# Nanobody substitutions against a Micrarchaeota DNA-binding domain protein

Target sequence: MSEEEELEQIKKKKLEAKKANEQLKATLRVALEEGAYNRIMNVAVANEELYLTAAKNVLVYYKRTGRKMNEVDLLSLLRAIKEQTETKTTITFHKK

Starting nanobody (VHH) sequence: EVQLVESGGGLVQAGGSLRLSCVASGITIGTAIMAWYRQPPGNERDWVATIPPSTTAYADSVKGRFTVSRDNAKNTLYLQMNSLEPEDTATYYCWDFVRDIWGQGTLVTVSS

Here is the predicted structure of the unmutated complex.
Amino acid sequence: MSEEEELEQIKKKKLEAKKANEQLKATLRVALEEGAYNRIMNVAVANEELYLTAAKNVLVYYKRTGRKMNEVDLLSLLRAIKEQTETKTTITFHKK
Amino acid sequence: EVQLVESGGGLVQAGGSLRLSCVASGITIGTAIMAWYRQPPGNERDWVATIPPSTTAYADSVKGRFTVSRDNAKNTLYLQMNSLEPEDTATYYCWDFVRDIWGQGTLVTVSS
């Protein structure tokens, strides 16, 4: 594959990712209460992996329950995802 | 290791009541998003309720008859089932929403 072909593949993948990201944001705005939407958008800036995992779970929650997830429940979701994927090594001085 | 163990199933007459338990280990049930599902004989698992820390959402078929509660000291989720109907006959499972972990189930049989 030539360098030109590789660059074109990269551009195509970037455009598809941008479109998918905008579609996801639009869907999340329907599936989340306002406070929760603002919260997950802050997560998107800080931690893309956590954002995408959380977003998937938000959509499943909405599809199943027919309810928008509020901020309290979103925070519980985010905490559970982090506990599942992290070691127990934490900054303990301020957790409690 | 996360484990969920359901219990409390049995045979009950229509119109009766039964309380199921789901004992959790390896997670703190009070901050988890949990769910109850049921699998009628020969059918797929059906959603019964989703239990976030705030307000529980119920399937239309069980609203007003089933109530979920938690006992954080015992790390246990409960499903109180009232006004049982033969259509409620199923194996009942608790499920950790985020971790995708199922219990082994407890059988409820409602006779007419």

The target is a double-stranded DNA-binding domain protein from Candidatus Micrarchaeota, possibly a single domain of it. All structures and effects described here are predictions, and none rests on a binding experiment. Residues are numbered sequentially along each chain, not by an antibody scheme.

The site is largely helical and runs from target N57 to Q84. In the starting design, the binder's framework residues Y37 and W47 lie by target R64 and T65. CDR2 covers target Y61, T65, R67, D73 and S76, while CDR1 meets S76 and L77. CDR3 extends from target N57 and V60 across L77, A80 and I81 to E83 and Q84. Each variant is compared with the baseline, the best design up to that point.

## CDR2 and its flanking loops

The predicted effect of P52L, in CDR2, is strongly positive. The binder's proline rests against target D73, whereas leucine keeps that contact and also reaches Y61. Nonpolar contact with the aromatic ring is a plausible source of the gain, though neighbouring contacts shift too: binder T55 gains a hydrogen bond to target D73, and binder T31 and T56 lose backbone hydrogen bonds. This variant becomes the baseline.

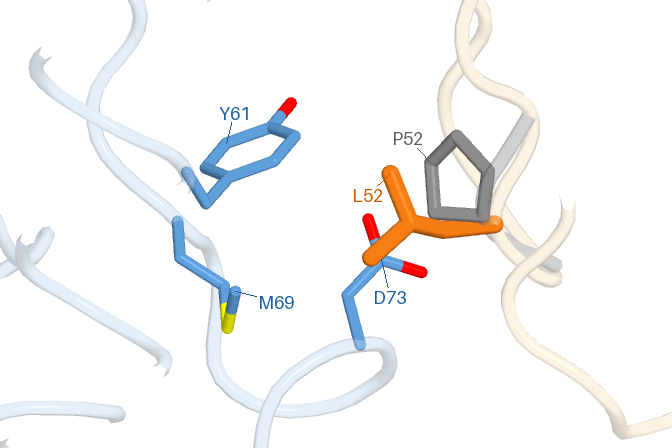
P52L beside target Y61, M69 and D73, with the old side chain in gray, the new one in orange and target residues in blue. These views use one predicted model apiece and draw its polar contacts as dashes; the text counts only contacts that most of the models share.

Combining I33A in CDR1 with L52Y is predicted to be severely damaging. In the baseline, binder I33 lies against target L77, and L52 against Y61 and D73. The variant cannot be placed reliably, so its contacts are unknown. Alanine may be too short or tyrosine too bulky.

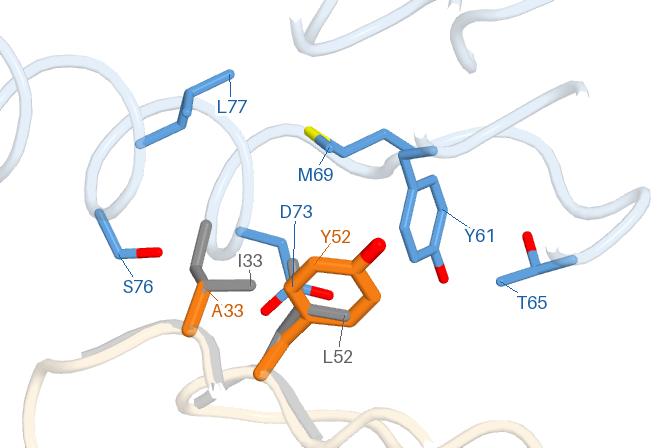
L52Y and I33A superimposed on the baseline pose, near target Y61, D73 and L77.

A57D in CDR2 and V98W in CDR3 together have a strongly negative predicted effect. Binder A57 contacts target T65, and V98 sits against A80 and I81. No dependable binding geometry emerges once these small side chains give way to a charge and a large indole, and either could be responsible.

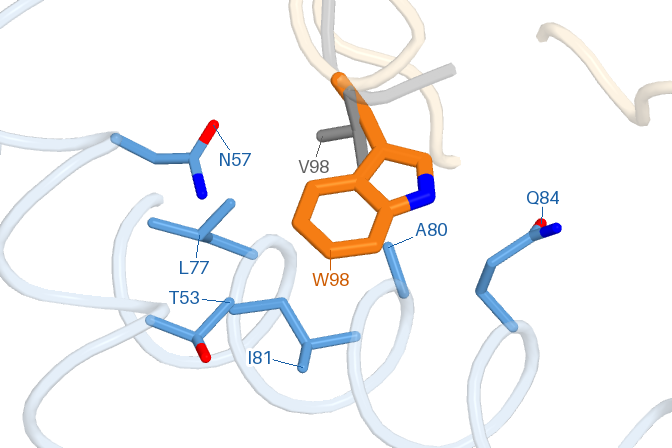
V98W with target L77, A80, I81 and Q84.

S54H, alone in CDR2, is predicted to be highly damaging. The binder's serine hydrogen-bonds to target N70 and D73 and lies next to V72. With histidine, the arrangement of the complex becomes uncertain. An imidazole ring probably cannot reproduce the close polar contacts of a small hydroxyl group.

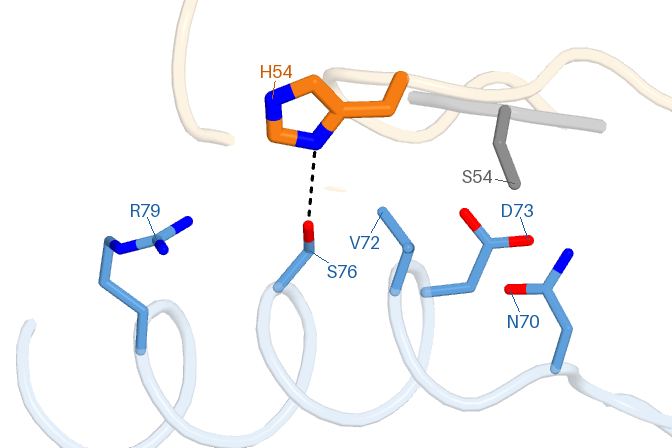
S54H with target N70, V72 and D73.

For I33Y with L52N, the predicted effect is again strongly negative. The variant has no trustworthy placement. It exchanges the aliphatic side chains facing target L77 and Y61 for a large aromatic and a small amide, so crowding and lost hydrophobic contact are both possible causes.

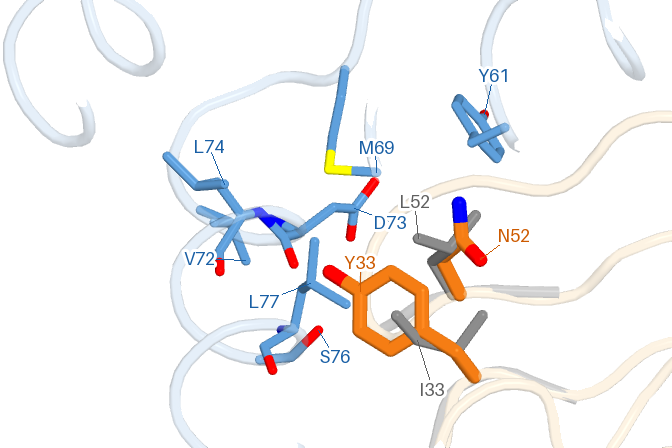
I33Y and L52N overlaid on the baseline pose, near target Y61, D73, S76 and L77.

The pair I33L and A57S is predicted to be advantageous. Binder L33 retains the contact with target L77 and adds S76, while S57 stays against T65 and hydrogen-bonds to R67, which alanine's methyl group cannot do. Binder L52 also reaches target M69, although F97 loses V60 and Y61. The benefit cannot be assigned to one substitution, and both enter the baseline.

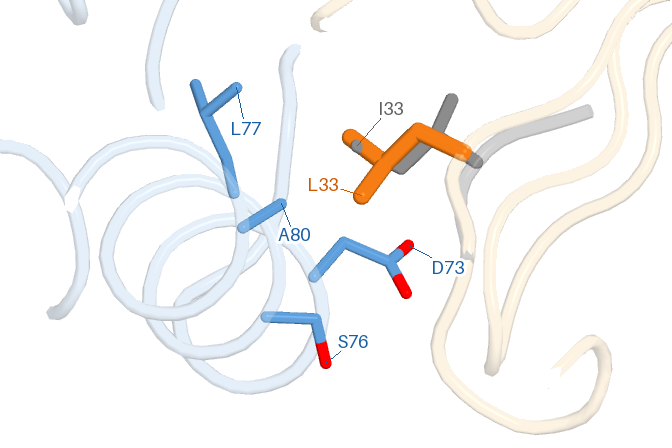
I33L with target D73, S76, L77 and A80.

A variant carrying L52T, S54N and the CDR3 substitution R99S is predicted to be very damaging. It shortens the binder side chain spanning target Y61, M69 and D73, enlarges the one bonded to N70 and D73, and removes the arginine paired with E83. Without a credible model of the complex, the cause remains open.

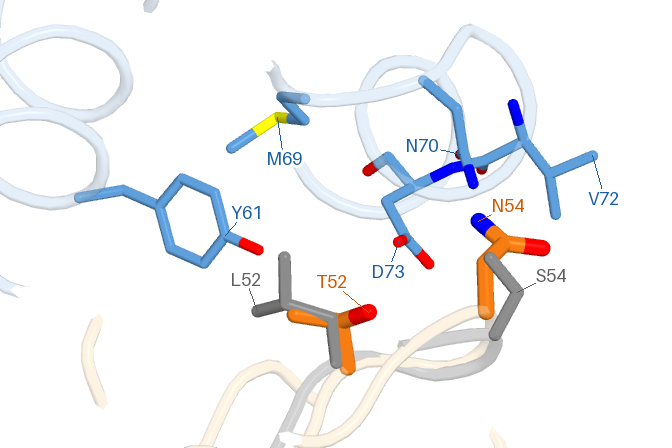
S54N and L52T placed on the baseline pose, beside target Y61, M69, N70 and D73.

P53S in CDR2 has a large negative predicted effect. The binder's proline rests on target S76, and serine instead hydrogen-bonds to S76 and makes a backbone hydrogen bond with D73. Other contacts disappear, however: binder L33 with target S76, T55 with R67, and R99 with E83. Proline's rigid ring may hold the loop in a shape that matters more than the added bonds.

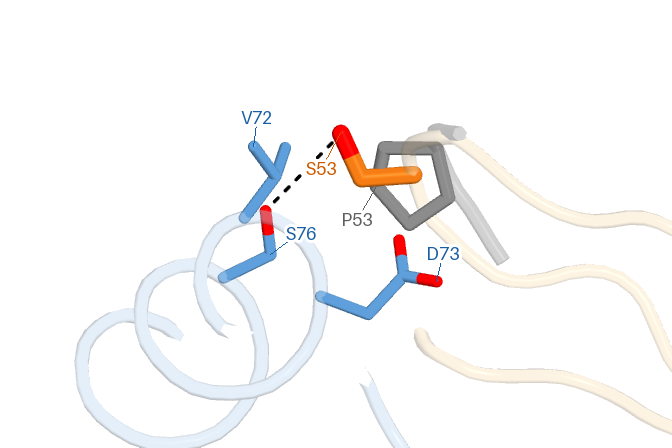
P53S with target V72, D73 and S76.

Changing CDR2 through P53N, S54H and T56D is predicted to be severely damaging. Binder T56 only grazes target R67 in the baseline, and the variant's contacts cannot be established. The result is consistent with the earlier single substitutions at positions 53 and 54, so it says little about the aspartate.

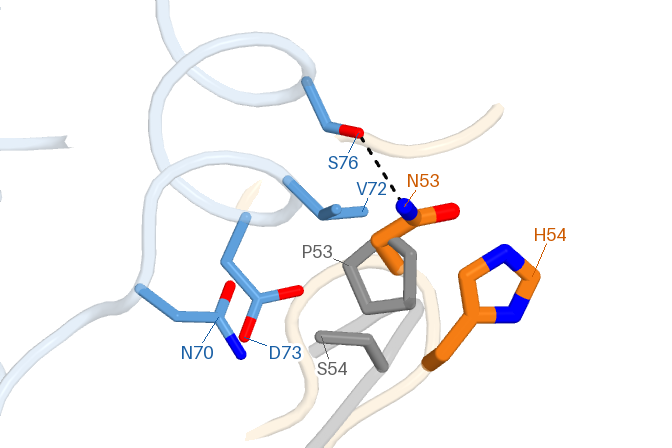
S54H and P53N with target N70, V72, D73 and S76.

The predicted effect of L52I, P53R and V98T together is strongly negative. The binder finds no well-defined position on the target. Losing the proline against target S76 could be enough, although the altered branching beside Y61 and a hydroxyl beside nonpolar A80 and I81 may contribute.

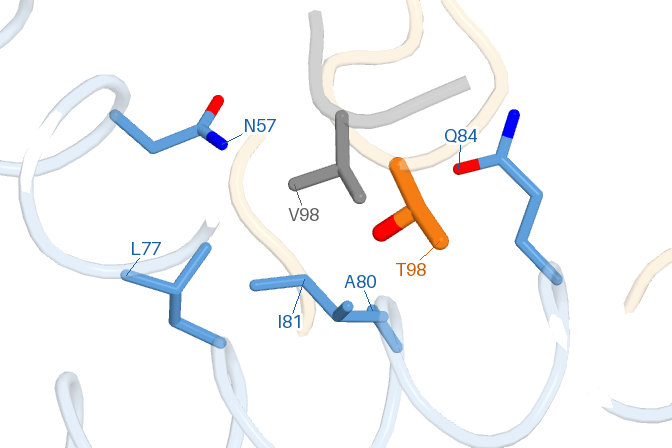
V98T superimposed on the baseline pose, near target L77, A80 and I81.

## The surfaces around target L77 and Y61

L33R in CDR1 is predicted to be highly damaging. The binder's leucine lies against target S76 and L77, and the arginine variant yields no reliable complex. A long, charged side chain is probably difficult to accommodate beside the hydrophobic L77.

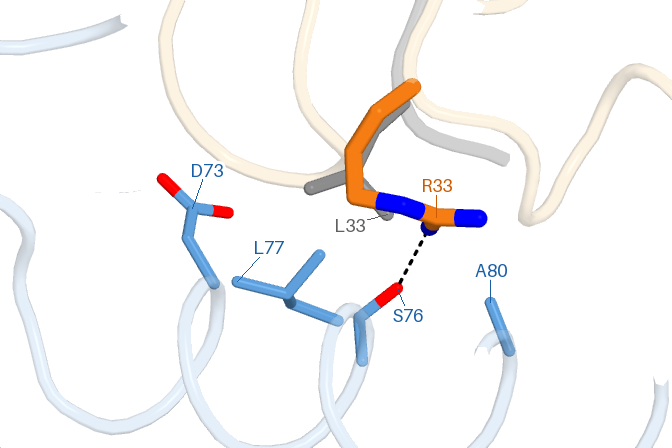
L33R with target D73, S76, L77 and A80.

For T50N in CDR2, the predicted effect is large and negative. The binder's threonine fits against target Y61 and T65, which asparagine only brushes. Binder L52 also loses target M69, and T55 and S57 lose their interactions with R67. Threonine's methyl-bearing branch may suit this surface better than a more polar amide.

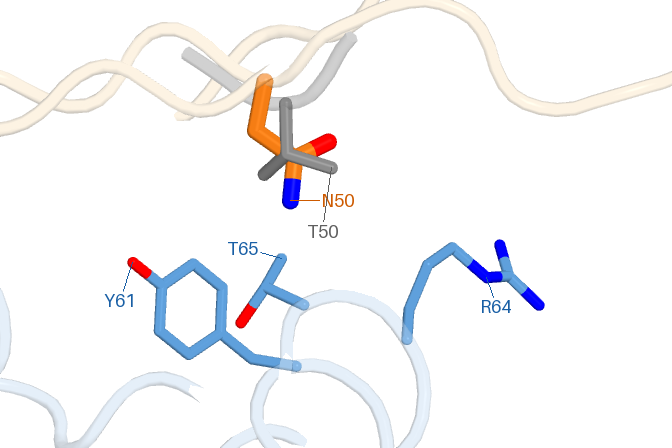
T50N with target Y61, R64 and T65.

T56I in CDR2, combined with F97Q and D100N in CDR3, is predicted to be advantageous. Where binder F97 simply leans on target N57, glutamine hydrogen-bonds to both the side chain and backbone of that residue and contacts V60. Binder I56 remains marginal at target R67, position 100 has no persistent contact before or after, and L33 loosens from S76 and L77. The contacts suggest glutamine as the source of the gain, but no variant isolates it. All three substitutions pass into the baseline.

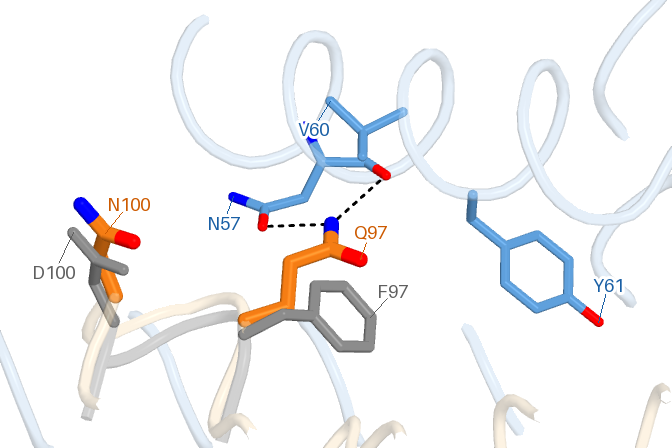
F97Q and D100N with target N57, V60 and Y61.

L33V with L52E is predicted to be strongly damaging. Binder position 33 makes only glancing contact with target L77 either way. Binder E52 hydrogen-bonds to target Y61 but gives up M69 and brings its negative charge close to D73. Repulsion between the carboxylates is a likely explanation.

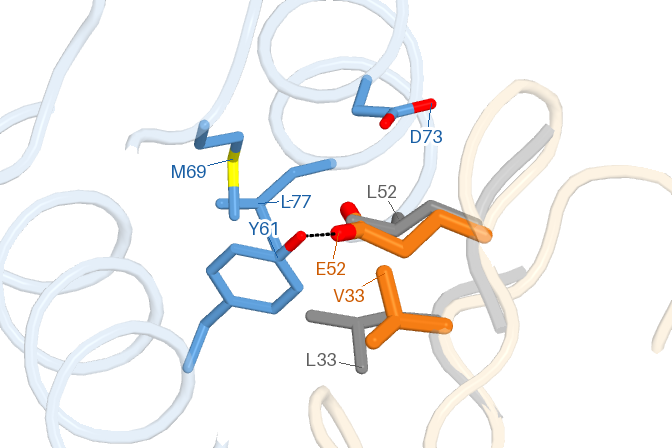
L52E and L33V with target Y61, M69, D73 and L77.

## CDR3 and CDR2 along target D73 to Q84

Together, T50N, V98I and R99F have a strongly negative predicted effect. Binder N50 keeps target Y61 and T65 this time, and I98 adds contacts with L77 and Q84, including a backbone hydrogen bond to the latter. Binder F99 stays against target Q84 but cannot form the E83 salt bridge. These contacts do not readily explain so large a decline, though T50N was also damaging alone.

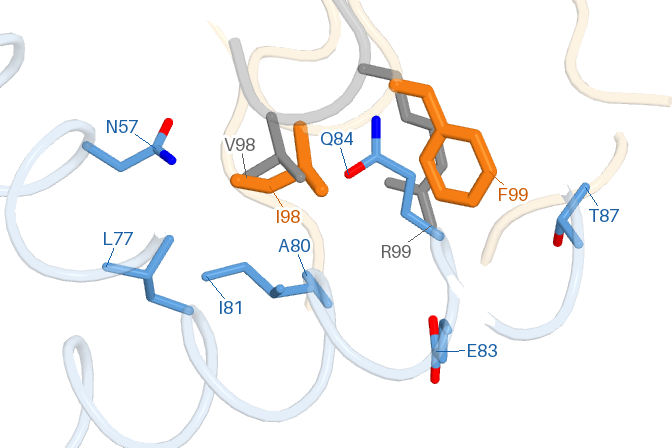
V98I and R99F with target L77, A80, I81, E83 and Q84.

The combination of L52A, T55I and R99Y is predicted to be severely damaging. No convincing bound arrangement results. Alanine lacks leucine's reach toward target Y61 and M69, isoleucine lacks the hydroxyl that binder T55 offers to D73, and tyrosine has no positive charge for E83. Their separate costs are unknown.

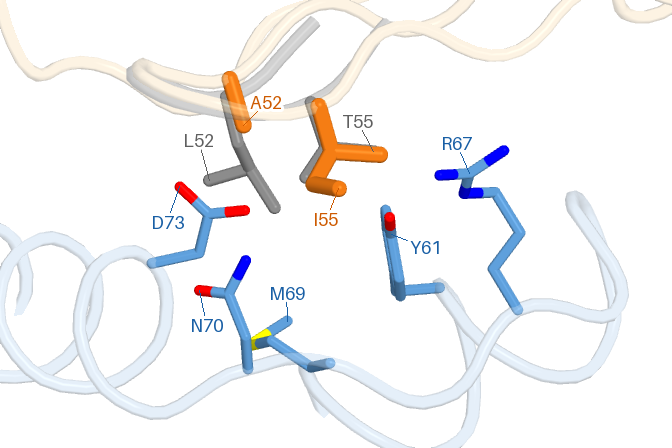
T55I and L52A overlaid on the baseline pose, near target Y61, R67, M69 and D73.

R99Q is predicted to be tolerated, with essentially no change, and the baseline keeps its arginine. The binder's glutamine preserves the contact with target Q84 while losing the salt bridge to E83. That charge pair therefore appears to contribute little, as is common for salt bridges exposed to water.

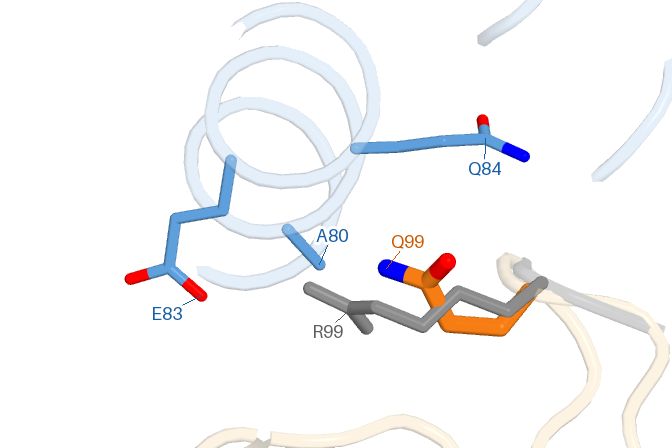
R99Q with target A80, E83 and Q84.

Pairing S54Q with W95L in CDR3 gives a strongly negative predicted effect. Binder Q54 keeps the hydrogen bond to target N70 and the backbone bond with D73, and it touches V72, but serine's side-chain bond to D73 is gone. Binder L95 loses tryptophan's faint contact with target V60, and T50 loses T65. The missing D73 bond may matter, as may a role for tryptophan in supporting CDR3.

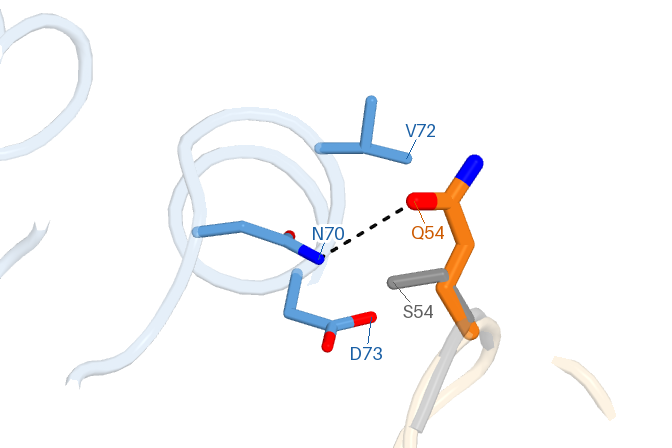
S54Q with target N70, V72 and D73.

S57G with V98L is predicted to be very damaging. Glycine at binder position 57 loses the hydrogen bond to target R67 and most of the contact with T65. Binder L98 still meets target A80 and I81, but neighbouring R99 disengages from E83 and Q84. Since the salt bridge appears dispensable, a looser CDR2 or a CDR3 displaced by leucine is a more plausible cause.

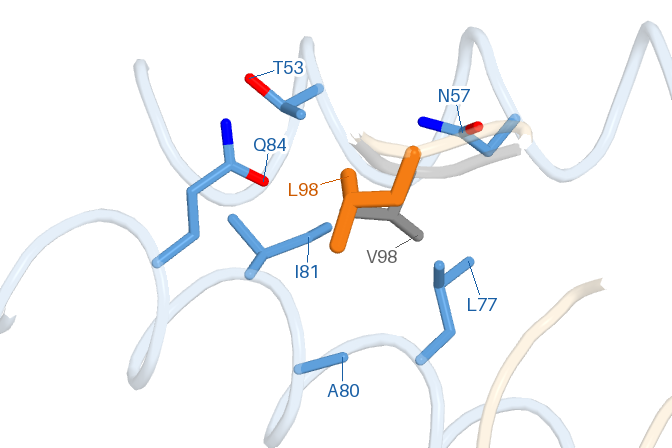
V98L with target L77, A80, I81 and Q84.

## The interface as a whole

The best design carries I33L, P52L, T56I, A57S, F97Q and D100N. Their combined predicted effect relative to the start is strongly positive, and the interface is modelled with confidence.

Final sequence: EVQLVESGGGLVQAGGSLRLSCVASGITIGTALMAWYRQPPGNERDWVATILPSTISYADSVKGRFTVSRDNAKNTLYLQMNSLEPEDTATYYCWDQVRNIWGQGTLVTVSS

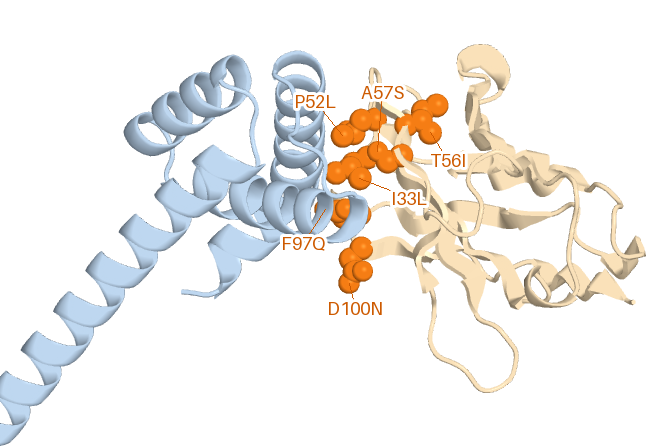
The final complex, with the target in pale blue, the binder in pale orange and side chains that differ from the start as orange spheres.

The predictions favor a closely fitted CDR2 around target D73. Binder position 52 does best with leucine, which spans target Y61, M69 and D73 and is the only gain traced to a single substitution. Proline is preferred at 53, as are small hydroxyl side chains around it: binder T50 against target Y61 and T65, and S54 bonded to N70 and D73. Binder T55 and S57 add hydrogen bonds to target D73 and R67, although the evidence for them comes from combined substitutions. Framework Y37 and W47 hold the target's R64 and T65 region and were not varied.

In CDR3, the favored design offers glutamine at 97 to target N57 and a compact valine at 98 to A80 and I81. Binder position 99 accepts either arginine or glutamine against target Q84. Position 33 in CDR1 carries leucine but ends with little direct contact.

The predictions disfavor arginine at binder position 33, asparagine at 50, loss of proline at 53 and larger side chains at 54, and probably also a negative charge at 52 beside target D73. Added hydrogen bonds or contacts do not by themselves improve predicted binding, and the designs that fare best keep the fit of CDR2 intact.